The target was a Clostridium RNA polymerase sigma factor of the sigma-70 family.

Target sequence: MDKEIYSLIKKRSEKGMELLINEYAPLIKAIVKKHLYNFPQYHEECINDVYLKIWNNITSFDKEKNILKNWIAAIAKYRAIDYKRKYLKTLEHINVKLEM

Starting minibinder: SRRRLRRRIRELERELEIVDIIEPIFDIIVYVIVKIAQFIGRLILKYGSAEDRRRLRELIRGLVELFNAVEAAQDREWDRLMEELNEVEIELQR

This is the structural model for those sequences.
């Protein structure tokens, strides 16, 4: 199954993404919702960004170094972390105001 | 052996589950602290002395440094566990 998925996506077949979504959407959603628990407004956007990252970066997947599930999990985690960075920008904005 | 490799995979998966549970709990704590800091910041901007502003700025700077350090440590541990998981899973497929 995984071999069929990444082989199709490397060939730019949209069926490969259909198979990936069918197999891995629960994993991707769970990771994104877990890390963005306090920002449900970003869940859908982040999930879509994960799919786009997989589509655009599948050539970076090396089956000799990674398992596809683990590679997908890492993409989902780090995309969610990028969205979380707004917490710290809020603290930085407070300090800017206090310096005024 | 394959039995040893499967045992190691289960151990790594359990450790990753613990990290994956702890990390969101920390994120909730950070979220609450940010909300409190926003509220206190508004009060100090409206009613606070210059000394109150300085103390809050120092506290906020320390919090940002702490949150960044904790997140980096969590990410390093997750990456280390995931790297070993990949290595063991690939070896099992041989």
């Amino acid at each position: 199954m995984d071999k069929e998925i990444y082989s199709l996506i490397k060939k730019r077949s949209e069926k490969g993404m259909e198979l990936l979504i069918n197999e891995y959407a629960p994993l991707i959603k769970a990771i994104v919702k877990k890390h963005l628990y306090n920002f449900p407004q970003y869940h859908e956007e982040c999930i879509n960004d994960v799919y786009l990252k997989i589509w655009n970066n599948i050539t970076s997947f090396d089956k000799e170094k990674n398992i596809l599930k683990n590679w997908i999990a890492a993409i989902a985690k780090y995309r969610a972390i990028d969205y979380k960075r707004k917490y710290l920008k809020t603290l930085e904005h407070i300090n800017v105001k206090l310096e005024m | 052996s394959r039995r040893r490799l499967r045992r190691r995979i289960r151990e790594l998966e359990r450790e990753l589950e613990i990290v994956d549970i702890i990390e969101p709990i920390f994120d909730i704590i950070v979220y609450v602290i940010v909300k409190i800091a926003q509220f206190i910041g508004r009060l100090i901007l409206k009613y606070g002395s210059a000394e109150d502003r300085r103390r809050l700025r120092e506290l906020i700077r320390g919090l940002v440094e702490l949150f960044n350090a904790v997140e980096a440590a969590q990410d390093r541990e997750w990456d280390r566990l995931m790297e070993e998981l990949n290595e063991v899973e690939i070896e099992l497929q041989r």

All structures, and the effect of every edit, were inferred from computer predictions rather than measured.

Trial 1 made the binder edits E17->D and A37->V, which left predicted binding about the same. Position 17 had no steady contact with the target in either form. A37 had only grazed target L91 and I94, whereas the larger valine packed against L91. Binder E71 also gained a salt bridge to target R85, while binder V34 lost contact with target T90. The starting sequence remained the working design.

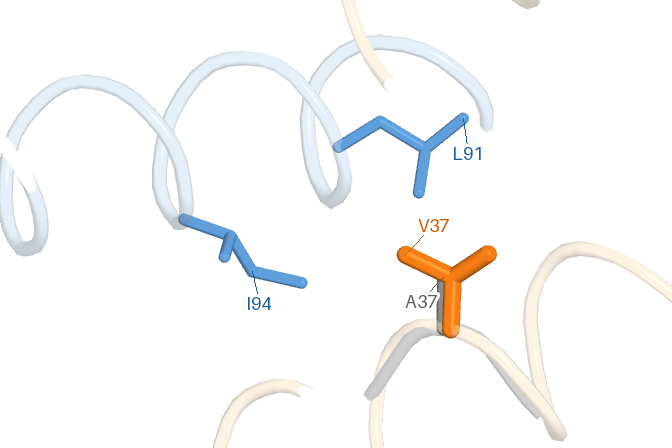
A37->V beside target L91 and I94, with the old side chain in gray, the new one in orange and target residues in blue. Dashes in these pictures mark polar contacts in a single prediction; some don't hold up in repeat predictions, and the text doesn't count them.

Trial 2, D20->E with I90->H, gave a far poorer predicted binder. The longer acid at position 20 reached target K34 to form a salt bridge. I90 had rested against the target loop K65, N66 and I67, but histidine instead contacted target E64 and hydrogen-bonded to its backbone. Losing the loop packing may have outweighed the new polar contacts, though the two edits were not tested apart.

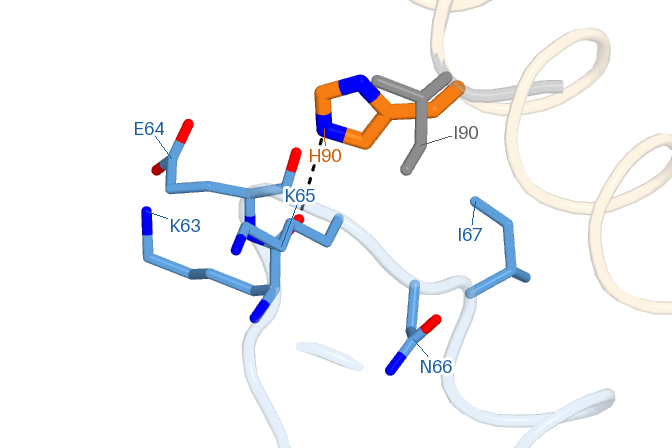
I90->H at the target loop from K63 to I67.

In trial 3, D27->S and Q38->E were computed to be roughly neutral. Serine still lay against target K84, with a hydrogen bond replacing the salt bridge, and glutamate covered target T90 and I94 as glutamine had. Binder E23 traded its salt bridge to target K77 for a hydrogen bond to target H35. The new hydrogen bonds may have offset the lost charge pairs. Neither edit was kept.

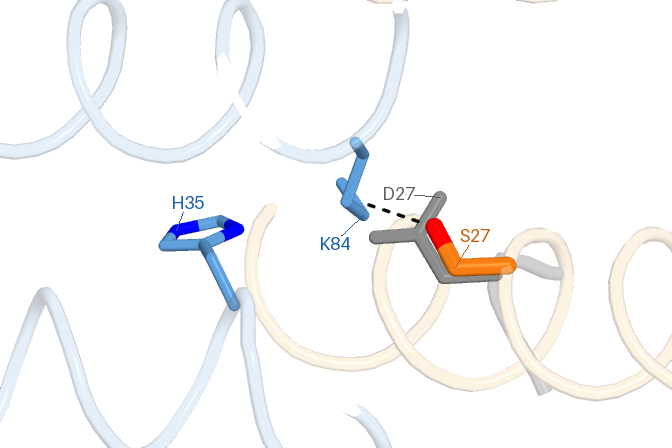
D27->S with target H35 and K84.

Trial 4 combined R61->T with I90->S and was expected to hurt binding greatly. Threonine gained a hydrogen bond to target N95, but the small, polar serine hardly reached the loop that I90 had covered. Binder N86 also lost its hydrogen bond to the backbone of target I67. As in trial 2, a large setback accompanied the loss of I90, suggesting that its nonpolar bulk mattered.

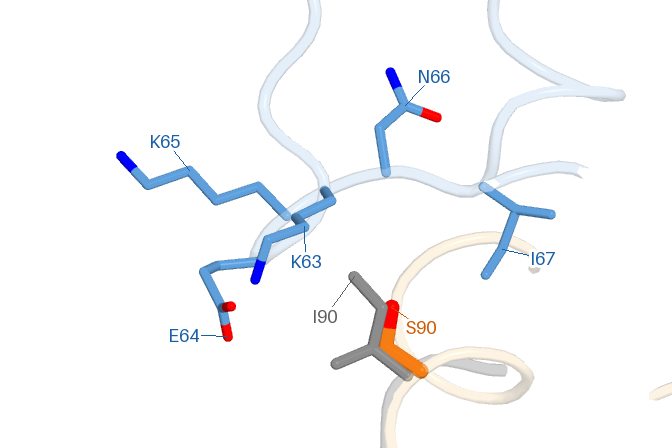
I90->S next to target K63, E64, K65, N66 and I67.

The edits of trial 5, R53->S and L56->W, made little difference to predicted binding and were dropped. Both positions stayed against target L98, although one side chain shrank and the other grew, so this patch appeared tolerant of size. Nearby, the binder gained packing with target E92 and lost some with target T90 and I94.

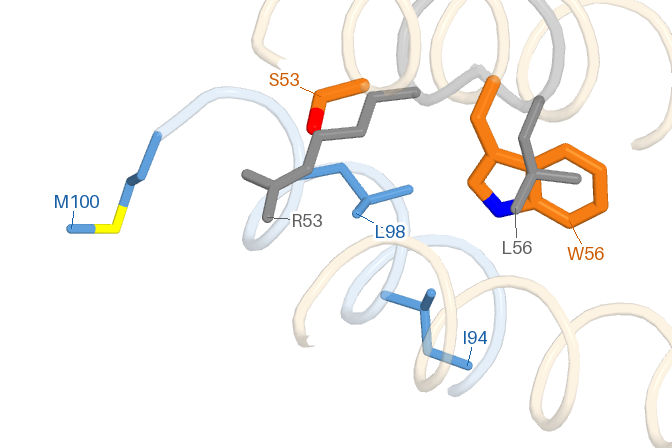
L56->W and R53->S near target I94, L98 and M100.

Trial 6 introduced N86->R and Q93->I, a pair computed to be strongly unfavorable. N86 had hydrogen-bonded to target N66, N70 and the backbone of I67, while Q93 had only brushed I67. The variant could not be placed on the target with confidence, so its contacts were unknown. A long, positive arginine plausibly could not fit where the compact amide had, but the second edit may also have contributed.

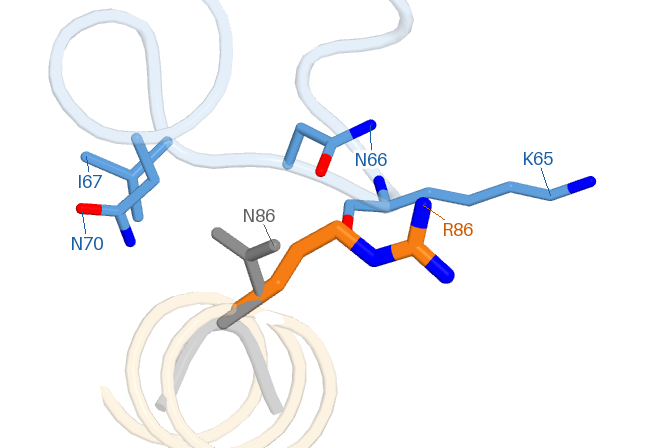
N86->R laid onto the earlier design's pose, with target K65, N66, I67 and N70.

Trial 7 paired A37->V with D75->T and produced a better predicted binder. Valine again packed against target L91. D75 had formed a salt bridge with target K77 and leaned on target Y78, whereas threonine only skimmed target Y78 and I81. Binder Q38 now hydrogen-bonded to target T90, and binder E71 paired with target R85.

The valine contact and the E71 bridge had also appeared in trial 1 without benefit, which pointed toward D75->T or the combination. The lost contacts at position 75 did not themselves explain a gain. Both edits entered the working design.

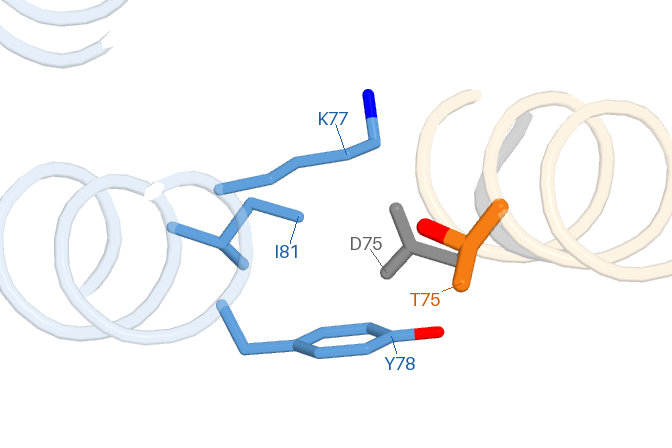
D75->T facing target K77, Y78 and I81.

In trial 8, P24->W and I28->Q were expected to help. Proline had touched target K34, while tryptophan packed against target Y37, offering a broad aromatic surface to the tyrosine. Removing a proline may also have steadied the first helix. I28 by then made only glancing contact with target Y37 and N38, and the glutamine amide supplied a hydrogen bond to N38. New salt bridges also joined binder D20 to target K77 and binder E23 to target K84. Neither edit could be credited alone, and both were carried forward.

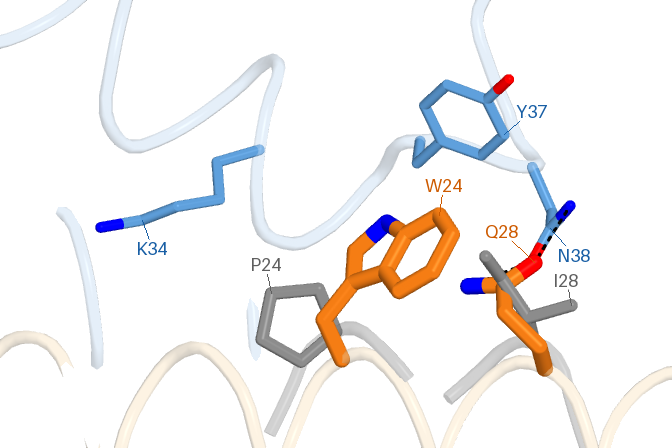
P24->W and I28->Q alongside target K34, Y37 and N38.

Trial 9 tested E23->Q and W24->V, with no clear change in predicted binding. The salt bridges from E23 to target K77 and K84 gave way to a hydrogen bond to K77, and valine contacted target K34 instead of Y37. This suggested that neither the charge nor the aromatic ring was essential. The working design kept E23 and W24.

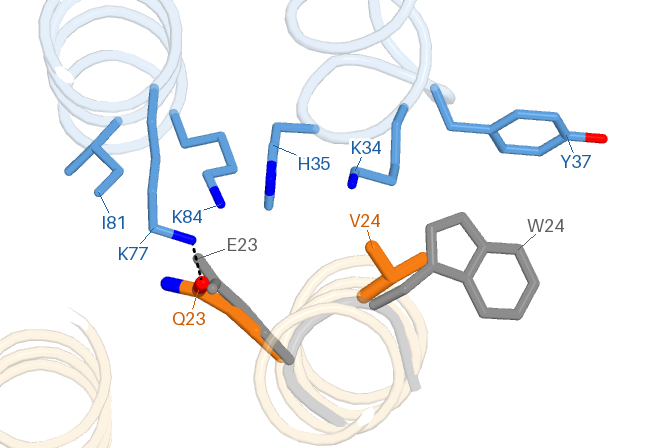
E23->Q and W24->V among target K34, Y37, K77 and K84.

Trial 10, K35->V with E71->M, was computed to be about neutral and was not adopted. Position 35 remained at the fringe of target Y87. Methionine gave up the salt bridge to target R85 and made only faint contacts nearby, another sign that this bridge contributed little.

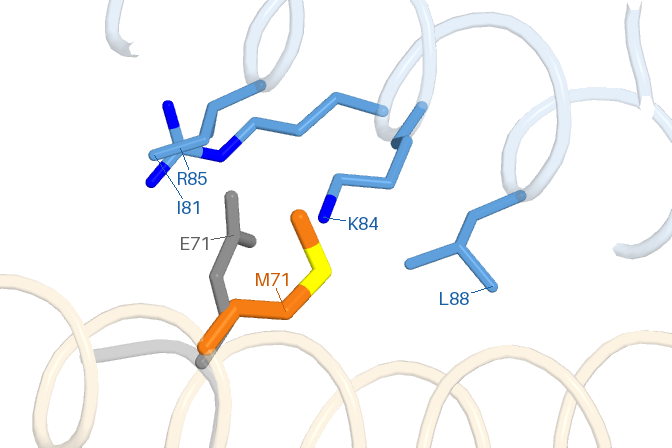
E71->M near target I81, K84, R85 and L88.

K35->R and L85->F, in trial 11, were expected neither to help nor to hurt. Arginine scarcely reached target Y87, like the lysine before it. Phenylalanine closed the gap to target N70, but a ring against a polar amide may have offered little, and binder D20 lost its packing with target K34. Both edits were set aside.

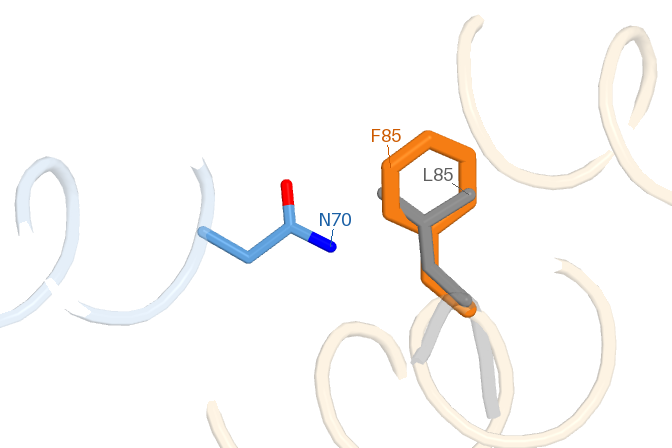
L85->F beside target N70.

Trial 12 made V64->Q and E71->L, giving a comparable predicted binder. V64 had touched target L88, L91 and E92, and glutamine retained only L91. Leucine replaced the salt bridge to target R85 with packing against target I81 and R85. A loss at one site may have balanced a gain at the other, and the working design stayed as it was.

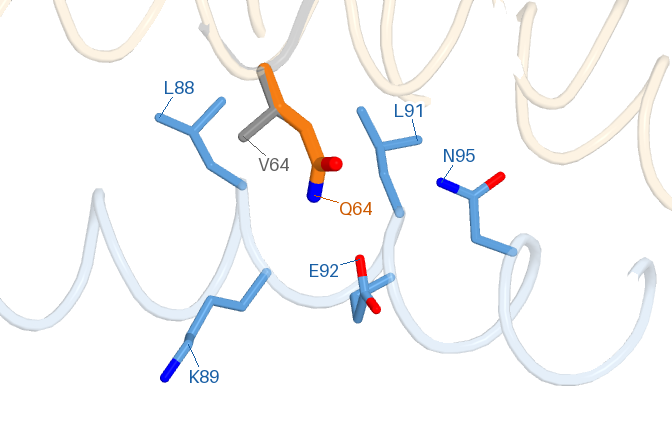
V64->Q with target L88, L91, E92 and N95.

In trial 13, K35->I and L56->M left computed binding essentially level and were not retained. Isoleucine stayed marginal to target Y87, and methionine lay against target L98 as leucine had. With tryptophan in trial 5, this suggested that position 56 accepted nonpolar side chains of quite different shapes.

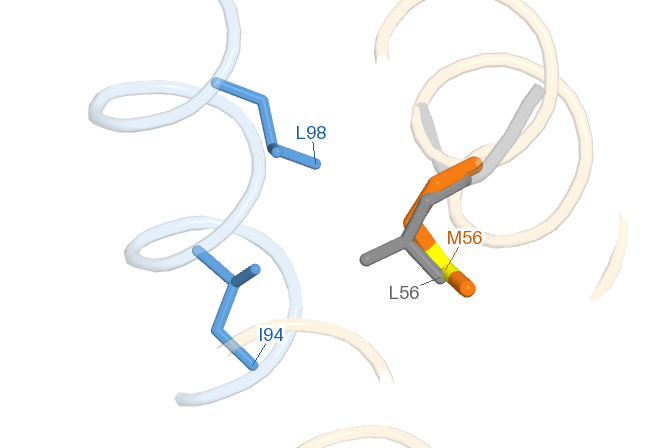
L56->M next to target I94 and L98.

Trial 14 brought in Y31->F and Q93->L, with no appreciable effect on predicted binding. Phenylalanine preserved the packing against target N38, F39 and Y87, along with the hydrogen bond from the binder backbone to Y87. The ring therefore seemed sufficient without its hydroxyl. Position 93 still only grazed target I67. Neither edit was carried forward.

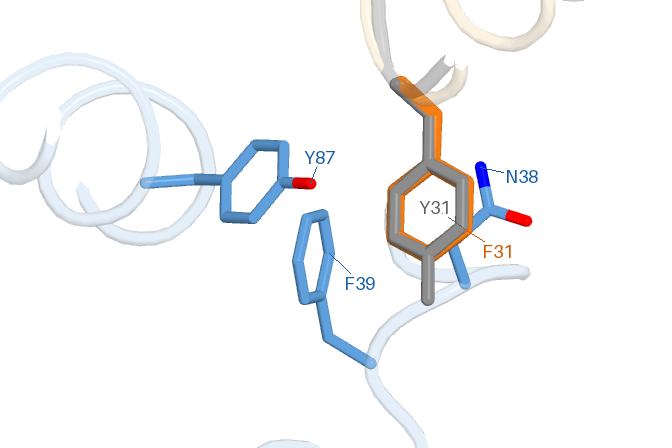
Y31->F among target N38, F39 and Y87.

Trial 15 combined D20->E with I90->V and was computed to be on a par with the working design, which was retained. Glutamate kept the salt bridge to target K34 but lost the one to target K77. Valine, branched and nonpolar like isoleucine, covered the target loop from E64 to I67. Because D20->E was tolerated here, histidine became the likelier cause of the setback in trial 2, although the working design had changed in between.

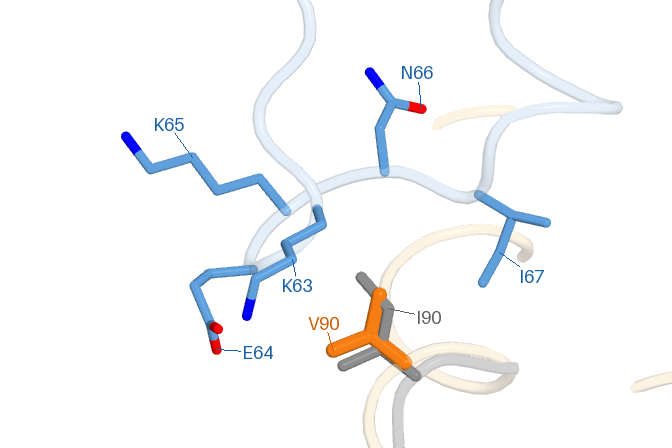
I90->V at the target loop from K63 to I67.

For trial 16, R57->K and N86->D yielded a similar predicted binder and were not kept. Lysine still lay along target N95, L98 and E99, without the hydrogen bonds seen with R57. Aspartate, nearly the same shape as asparagine, preserved the hydrogen bonds to target N66, N70 and the I67 backbone. Set against trial 6, this suggested that position 86 suited a short polar side chain.

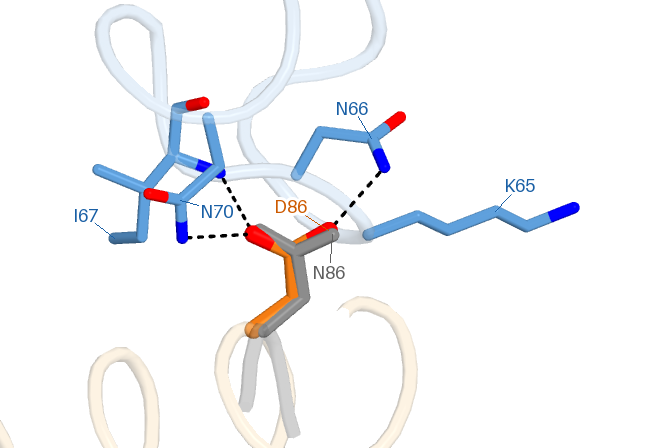
N86->D with target K65, N66, I67 and N70.

Trial 17, D27->H with L45->A, was expected to hurt binding. Histidine replaced the salt bridge to target K84 with a hydrogen bond, and alanine was too short to maintain the packing of L45 against target K97 and L98. The backbone of binder R57 also lost its hydrogen bond to target N95. Since a similar exchange at position 27 had been tolerated in trial 3, the missing leucine was the likelier cause, though a poor fit for histidine could not be excluded.

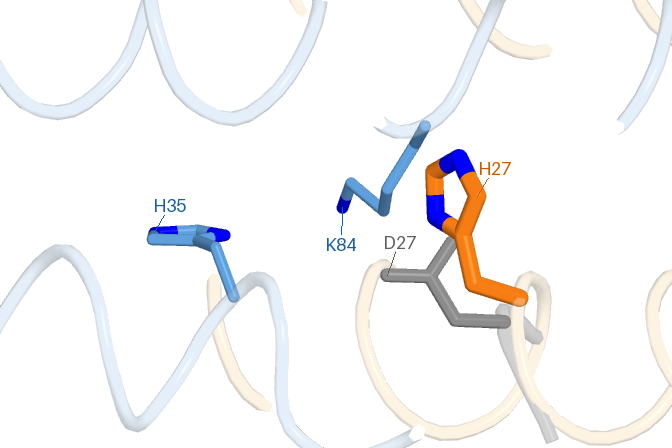
D27->H near target H35 and K84.

The best design overall was the one from trial 8, carrying P24->W, I28->Q, A37->V and D75->T. It was a far better predicted binder than the starting design, and its interface was modelled with confidence.

Final sequence: SRRRLRRRIRELERELEIVDIIEWIFDQIVYVIVKIVQFIGRLILKYGSAEDRRRLRELIRGLVELFNAVEAAQTREWDRLMEELNEVEIELQR

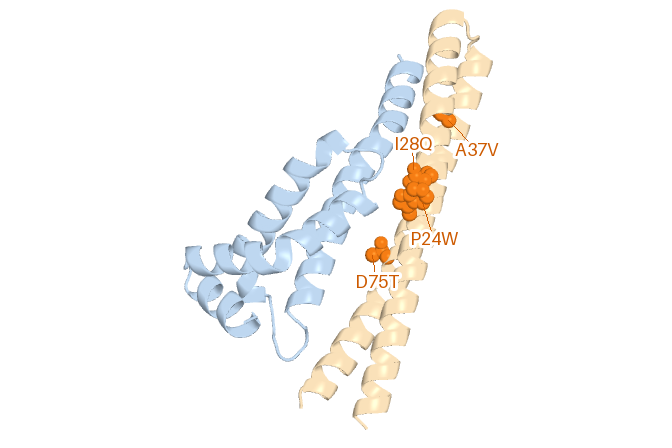
The whole final complex, with the target in pale blue, the binder in pale orange and the side chains that differ from the start as orange spheres.

Overall, the predictions favored a binder that held the target's K65 to N70 region with a branched nonpolar residue at position 90 (I or V) and a short hydrogen-bonding residue at 86 (N or D). They also favored an aromatic ring at binder position 31, against target N38, F39 and Y87, and nonpolar side chains at 34, 37, 45, 56, 60 and 67 along the target helix from Y87 to L98. Of these, 34, 60 and 67 were never varied, so their role rested on contacts alone, as did that of binder W78 against target A74 and K77.

The predicted gains came in pairs: binder V37 with T75, and binder W24 with Q28 beside target Y37 and N38. Acids at binder positions 20, 23, 27 and 71 complemented target K34, K77, K84 and R85, although individual salt bridges appeared replaceable. The changes to avoid, each seen only alongside a second edit, were histidine or serine at 90, arginine at 86, and alanine at 45 together with histidine at 27.